# Shaping a helical minibinder against MraZ

The site on the bacterial transcriptional regulator MraZ posed a mixed chemical problem: leucines and isoleucines lay among charged side chains, so a binder had to cover greasy surface while accommodating both acids and bases. The starting design was an 85-residue minibinder with two helices.

Target sequence: MIGEFKSTLDAKGRMNIPLKLREEMGNDLVLAKTIGTACIKVYSKEDWQKLVARINELPQVKTQSIKRFLFGSAYEISADKQGRVSVPQPLREYATLTADVVVVGLEGTAEIWDKASWVKFNENTNNEDLTELALELGI

Starting binder sequence: SKEERIERLYLMLIMLWMAEFDYERAFIRRIRRIRRRLRKTKDGKEKKKLEKLEKRVIRKYRRKQRLFRRREIRIERALEKLEKQ

This is the structural model for those sequences.
């Protein structure tokens, strides 16, 4: 799934996950914080477990604060029959979600953004920082 | 401090692994899409174009994997130097 999909966060913190994303990732998802941006990363449960296993190979003492950030605020959730998920309040606060949200499909991964934050990110992002990081990482 | 530099290097390593993970997921979905089209395509010219596309996508993925590994080694070597000081 690639592209933007508009959604609405209701008063109870529920939102629709696009059918195309649920077909690719299943209904059992993990929502987690991202590093460096104020958005929510969406993982399939299987993919999350693989990522966690790899990160846990690193020395615990040296990576404890990174793991607290990533794992301590990760939530296993399930989409209901209508394709809705409950976004936990700590993640809604982290991403400053309001009623207008967007699901961004990144071909095999996805992100949940506040709509206004997504617009500002695209308008105000100096791609130099992202380009430099990608070059350092070889991507 | 030394501890802060080590933590930053582990952060860079984790960020690299997350990027590699995302790239792998994108590759898997793209390959599956190409192979589904190959199974459905009856036109010989289109089939050959899709086979060339599949080979190109696999080559790019393998090249990117080597770049990820090269960067990972650089981070690991930097960690070894700092942790032995």
């Amino acid at each position: 799934m690639i592209g933007e999909f508009k959604s609405t966060l209701d008063a109870k913190g529920r939102m629709n996950i696009p059918l195309k994303l649920r077909e690719e990732m299943g209904n059992d998802l993990v929502l987690a914080k991202t590093i460096g941006t104020a958005c929510i990363k969406v993982y399939s449960k299987e993919d999350w477990q693989k990522l966690v296993a790899r990160i846990n190979e690193l020395p615990q003492v040296k990576t404890q604060s990174i793991k607290r950030f990533l794992f301590g605020s990760a939530y296993e959730i399930s989409a209901d029959k209508q394709g809705r998920v409950s976004v936990p309040q700590p993640l809604r606060e982290y991403a400053t979600l309001t009623a207008d949200v967007v699901v961004v499909g990144l071909e095999g991964t996805a992100e949940i953004w506040d709509k206004a934050s997504w617009v500002k990110f695209n308008e105000n992002t100096n791609n130099e920082d992202l380009t430099e990081l990608a070059l350092e990482l070889g991507i | 401090s030394k501890e802060e530099r080590i933590e930053r290097l582990y952060l860079m390593l984790i960020m690299l692994w997350m990027a590699e993970f995302d790239y792998e997921r994108a590759f898997i979905r793209r390959i599956r899409r190409i192979r589904r089209r190959l199974r459905k395509t009856k036109d010989g010219k289109e089939k050959k174009k899709l086979e060339k596309l599949e080979k190109r996508v696999i080559r790019k993925y393998r090249r990117k994997q080597r770049l990820f590994r090269r960067r990972e080694i650089r981070i690991e070597r930097a960690l070894e130097k700092l942790e032995k000081q």

All structures and outcomes here came from prediction, not measurement, and real binding may differ. Each step altered the template, meaning the best design up to that point. Every replacement was in the binder, and its contact partners belonged to the target.

## 1. I28R

I28, in helix 1, made no lasting contact with MraZ. Computed against the template, I28R was roughly flat for binding and was not kept. The arginine sat near the like charge of target K50 and found no partner, so it apparently had little to offer.

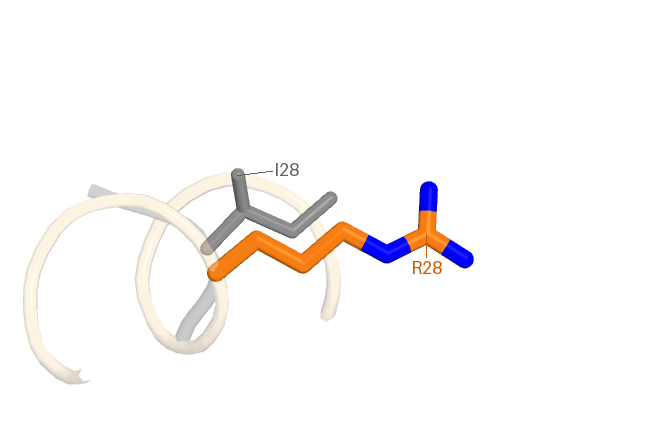
I28R, with no target residue near enough to draw; close-ups show old side chains in gray, new ones in orange and target residues in blue. In every panel, a dashed line is a polar contact in that particular model; the text goes by what most predictions agree on, which may be fewer bonds.

## 2. M15N and R71E

M15 in helix 1 rested on target I35, while R71 in helix 2 had no stable partner. The verdict on this variant was a predicted impairment, and the template stood. N15 still reached I35, and E71 engaged nothing. Asparagine's short polar side chain may have suited the helix or the isoleucine poorly, but the charge reversal could also have contributed.

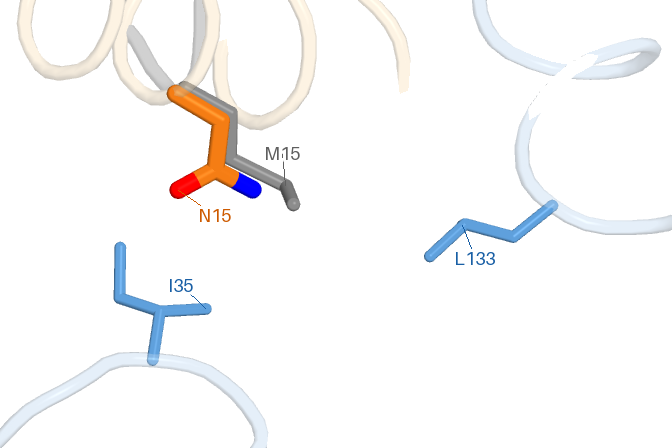
M15N with target I35 and L133.

## 3. L11A, E20M, F21Y and R71M

L11 lay against target I66, E20 formed a salt bridge with R54, F21 touched D47, and R71 was unengaged. Together, the replacements greatly weakened predicted affinity and were dropped. The variant could not be placed reliably on the target, leaving no contacts to interpret. Shrinking the hydrophobic side chain at position 11 was one plausible cause among several.

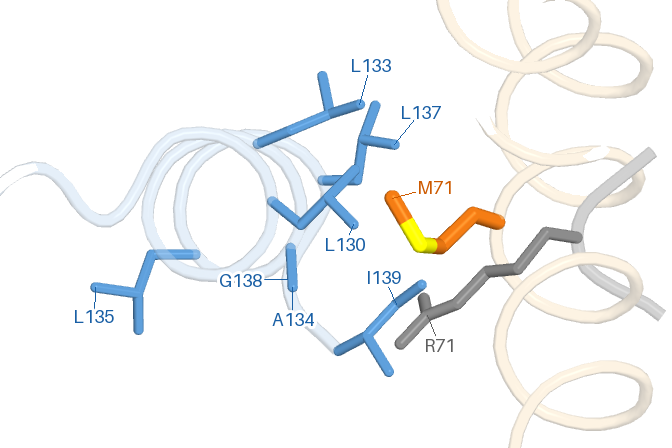
R71M with target L130, L133, L135, L137 and I139.

## 4. D22N and E83D

D22 formed a salt bridge with target K41 and touched T109, while E83 in helix 2 paired with K62. With D22N and E83D introduced, predicted affinity fell, so neither was retained. D83 preserved its salt bridge, but N22 kept only T109, and binder R33 lost its pairing with E107. Removing the charge opposite K41 was the likelier cause, though it was not isolated.

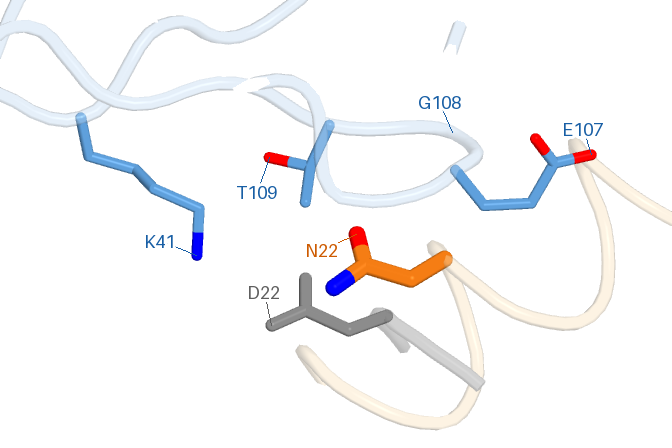
D22N with target K41, E107, G108 and T109.

## 5. M15Q, E20Q, F21G and F68L

M15 touched target I35, E20 paired with R54, F21 met D47, and F68 had no regular partner. The variant and the template were predicted to bind about equally, and the template remained. Q15 held on to I35, Q20 hydrogen-bonded to R54, and G21 and L68 made no lasting contact. Binder M18 also reached I35. In this combination, neither the charge at 20 nor the ring at 21 seemed essential, and a polar residue was tolerated at 15.

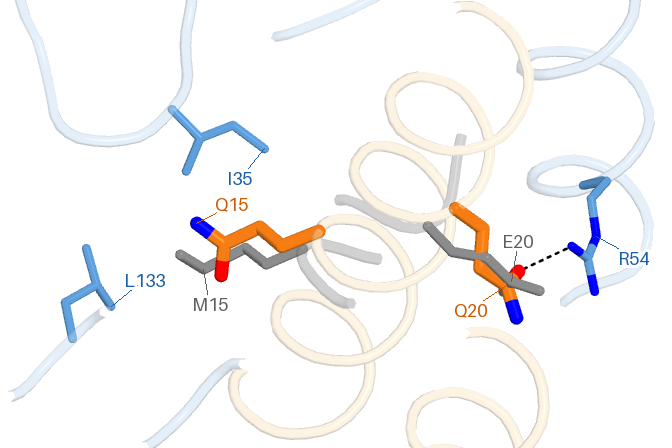
M15Q and E20Q with target I35, R54 and L133.

## 6. W17F and R29W

W17 lay across target R54 and L58. R29 touched E107 and G108 and engaged target E24 through a salt bridge and a backbone hydrogen bond. The computed outcome of the pair was positive for binding, and this variant became the template.

F17 kept the same partners, while W29 lay against target E24 and E107. Binder I14 gained T63, and F21 gained L51. A smaller ring at 17 may have let the helix settle, or the broad ring at 29 may have covered its patch better than arginine; the step could not separate these.

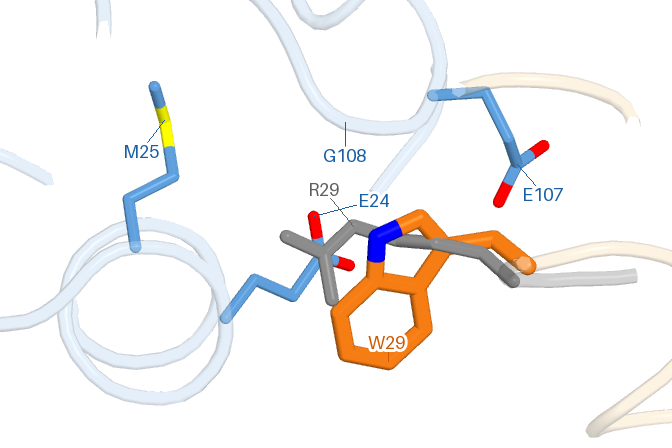
R29W with target E24, M25, E107 and G108.

## 7. F21W and R25F

F21 now touched target D47, K50 and L51, while R25 formed a salt bridge with D47 and touched G108. This variant was predicted to be a severely impaired binder and was discarded. W21 no longer reached L51, and F25 touched D47 without pairing with its charge. Two bulky rings a helical turn apart may have crowded this polar patch.

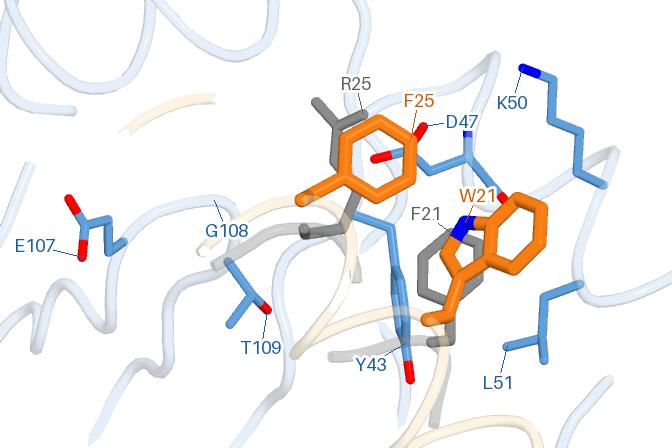
F21W and R25F with target Y43, D47, K50 and L51.

## 8. F17M

F17 rested on target R54 and L58. F17M improved predicted affinity and was carried forward. The methionine kept both partners and also reached I55, probably because a flexible chain fitted where a rigid ring could not. The binder shifted as well: D22 gained a hydrogen bond to target Y43, and binder E24 took over the salt bridge to R54 as E20 and E72 lost theirs.

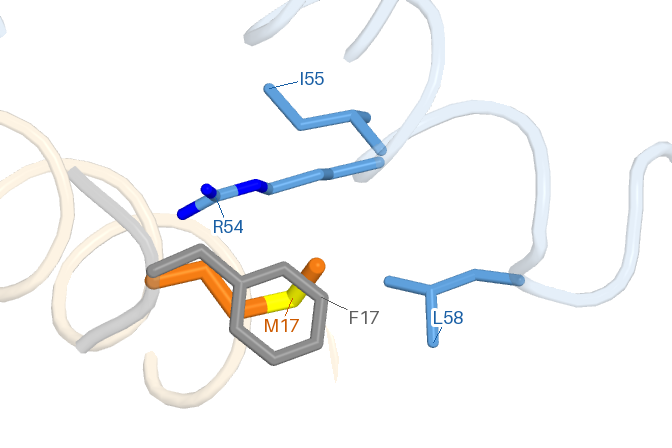
F17M with target R54, I55 and L58.

## 9. L13M, M18I, E24W and I28R

L13 touched target L58, M18 touched L51 and L70, binder E24 paired with R54, and I28 was unengaged. With these replacements introduced, modelled affinity rose, and all four entered the template.

M13 stayed on L58, I18 kept only L51, and W24 merely grazed D47 and K50. The binder shifted again, and R28, still near K50, formed a salt bridge with D47 in place of binder R25, which now lay against Y43. Since I28R alone had made little difference in step 1, any benefit from it presumably depended on the new setting. No single replacement could be credited.

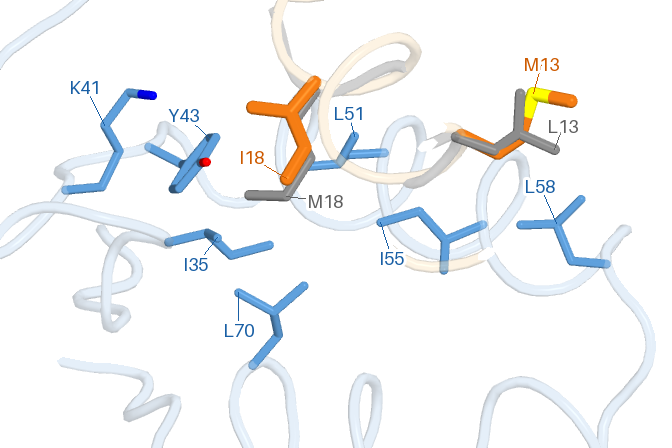
M18I and L13M with target L51, I55, L58 and L70.

## 10. Y10N and L67Q

Y10 covered target P59, K62 and T63, while L67 in helix 2 brushed G138. Against the template, the variant was predicted to bind more weakly, and it was set aside. N10 touched K62 and T63 and hydrogen-bonded to the K62 backbone, but lost P59. Q67 had no lasting partner. The new hydrogen bond probably failed to repay the loss of the ring's broad surface.

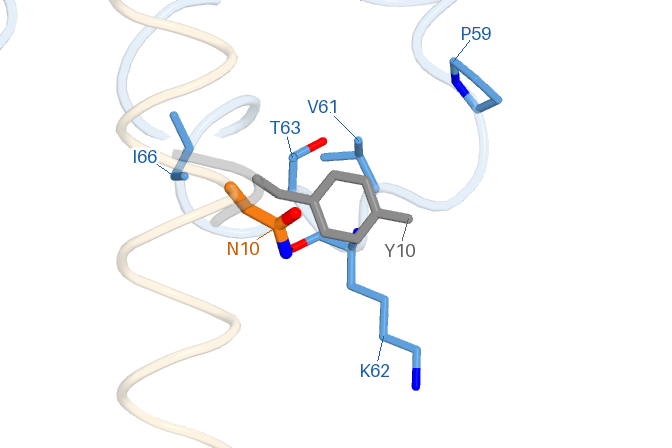
Y10N with target P59, K62, T63 and I66.

## 11. I14V, R25A, W29Y and K64E

I14 sat among target I55, L58, T63 and I66. R25 touched Y43, D47 and T109, near the like charge of K41. W29 touched I2, E107 and G108 and hydrogen-bonded to target E24, while K64 lay against I139 and bonded to its backbone. The computed result was about flat for binding, leaving the template unchanged.

V14 kept only I55 and I66, A25 touched G108, and E64 disengaged. Y29 covered much the same patch as tryptophan and hydrogen-bonded to the M1 backbone. Relief of repulsion near K41 may have offset the lost packing.

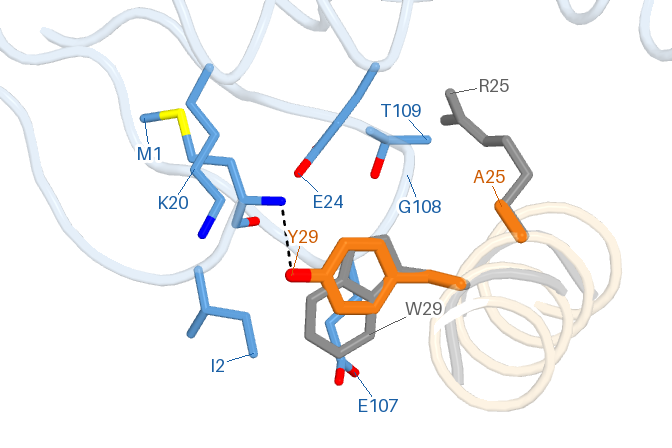
W29Y and R25A with target M1, I2, E24, E107 and G108.

## 12. L11F

L11 touched target I35 and I66. The L11F variant was judged an essentially equivalent binder in the prediction and was not adopted. F11 retained only I66, suggesting that the position tolerated a larger hydrophobic group without profiting from it.

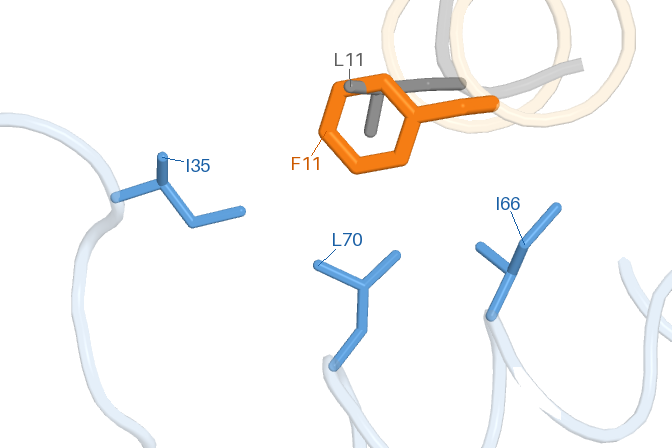
L11F with target I35, I66 and L70.

## 13. L67R and F68S

L67 grazed target G138, and F68 rested on I139, at the target's C-terminus. The replacements left predicted affinity about as it was and were not kept. Neither new residue held a contact, which implied that this packing added little and that position 10 mattered more than 67 in step 10.

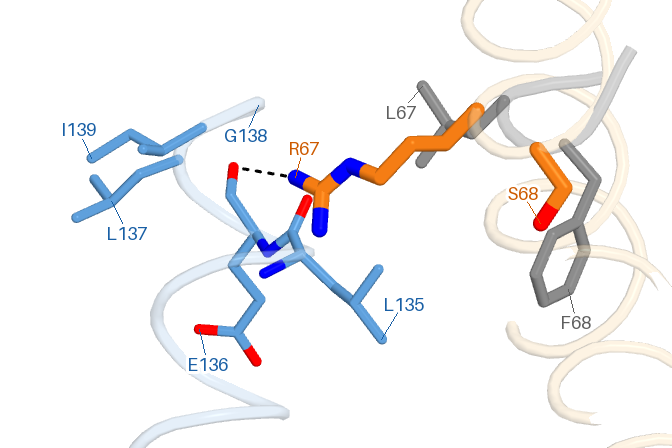
L67R and F68S with target L137, G138 and I139.

## 14. A19Y

A19, in helix 1, also touched target I139. With A19Y introduced, expected affinity held roughly steady, as did the template. The tyrosine found no stable partner, although binder R25 regained its salt bridge with D47. The added bulk apparently went unused.

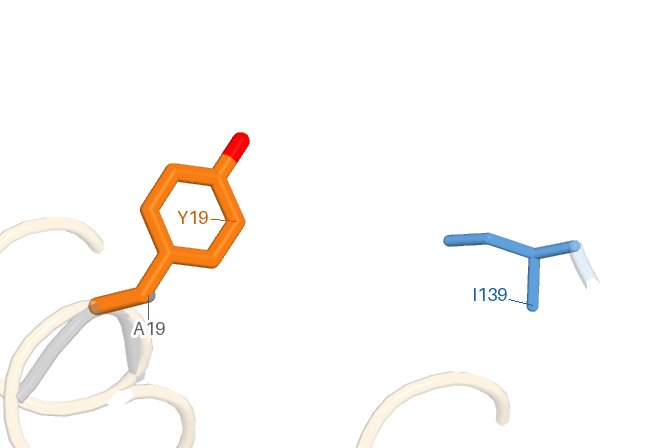
A19Y with target I139.

## 15. R71M

R71 now hydrogen-bonded to the backbone of target L135 and E136 and lay against L137. The R71M variant and the template were predicted to bind about the same, so arginine stayed. Methionine lost all these contacts, suggesting that bonds to this possibly mobile end of the target were worth little.

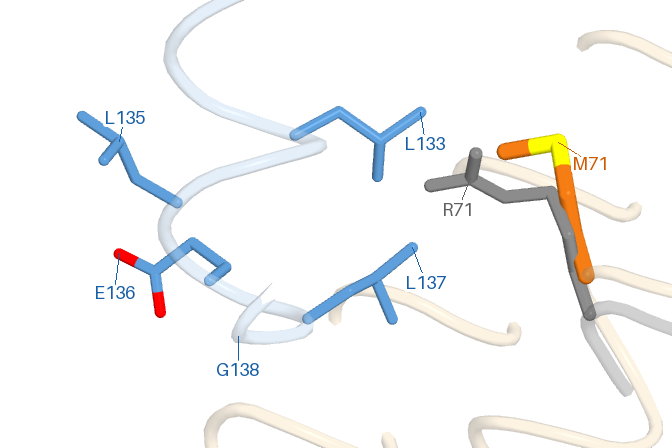
R71M with target L135, E136 and L137.

## 16. W29Y and K64E

W29 engaged target I2, E24, E107 and G108, and K64 held I139. Computed against the template, this pair was nearly flat for binding and was not taken forward. Y29 touched target E24, E107 and G108 and bonded to the M1 backbone, while E64 made no lasting contact. As in step 11, either ring seemed adequate at 29, and the lysine's contacts seemed dispensable.

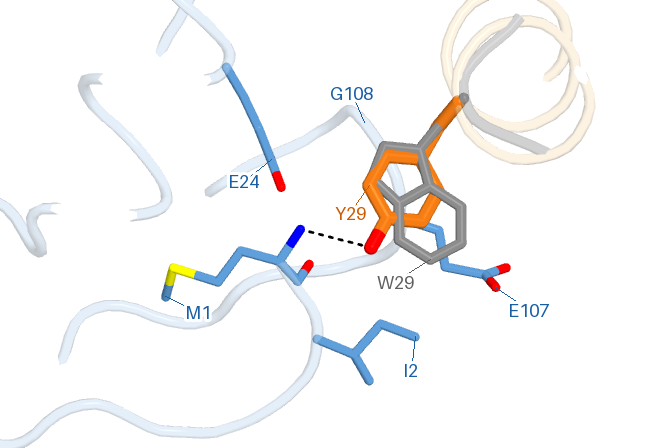
W29Y with target M1, I2, E24, E107 and G108.

## 17. E20R

E20 by now only skimmed target R54. The prediction rated E20R a roughly equivalent binder, and the template stood. R20 had no regular partner and probably stayed far enough from R54 to avoid repulsion.

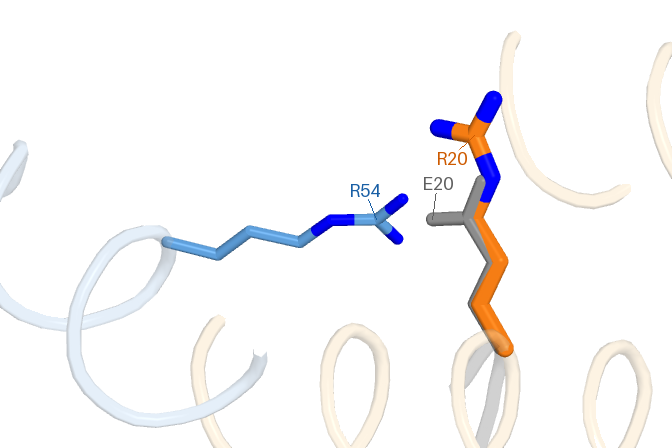
E20R with target R54.

## 18. F21I and K64Y

F21 lay among target Y43, D47, K50 and L51, and K64 touched I139. The replacements weakened predicted affinity and were rejected. I21 kept only D47 and L51, Y64 disengaged, and binder I14 lost T63. Because K64E had shed the I139 contacts harmlessly, F21I was the stronger suspect. Glycine had been tolerated at 21 in step 5, however, so any need for the ring may have arisen only after the binder shifted.

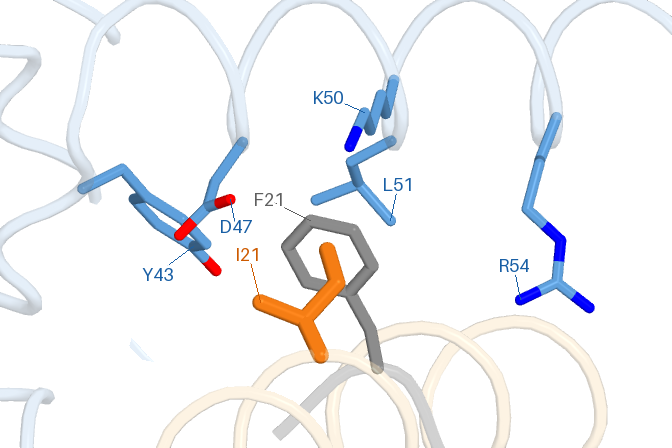
F21I with target Y43, D47, K50, L51 and R54.

## The best design and what the site favored

The template from step 9 was the best overall, carrying L13M, W17M (by way of phenylalanine), M18I, E24W, I28R and R29W. It was predicted to bind far better than the start, with a confidently modelled interface.

Final binder sequence: SKEERIERLYLMMIMLMIAEFDYWRAFRWRIRRIRRRLRKTKDGKEKKKLEKLEKRVIRKYRRKQRLFRRREIRIERALEKLEKQ

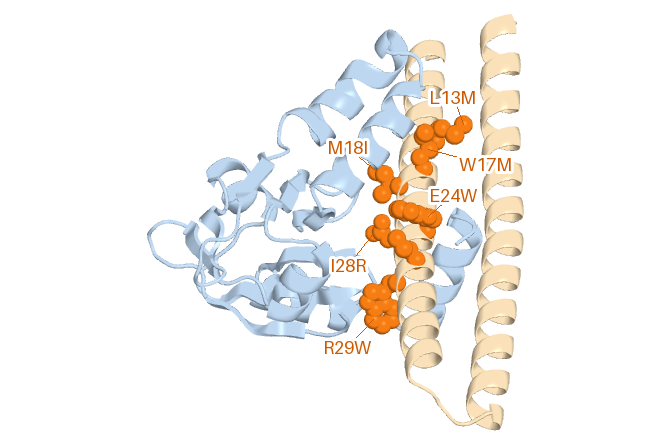
The final complex, with the target in pale blue, the binder in pale orange and side chains that differ from the start as orange spheres.

The predictions favored an interface carried by helix 1, with hydrophobic side chains at binder positions 11, 13, 14, 17 and 18 covering target I35, L51, I55, L58 and I66. The clearest single preference was methionine over phenylalanine at 17. Evidence from combined replacements supported tyrosine at 10 against target P59, phenylalanine at 21 beside Y43 and L51, tryptophan or tyrosine at 29 near E107, and an acid at 22 facing K41. Arginine at 28 paired with target D47 in the final arrangement, though its own contribution was uncertain.

Position 20 and the helix 2 contacts with the target's C-terminus appeared permissive, and extra bulk at 11 or 19 brought no predicted gain. The changes to avoid, each seen only in combination, were shrinking 10 or 11, placing asparagine at 15, neutralizing 22, using isoleucine at 21, and putting large rings at both 21 and 25.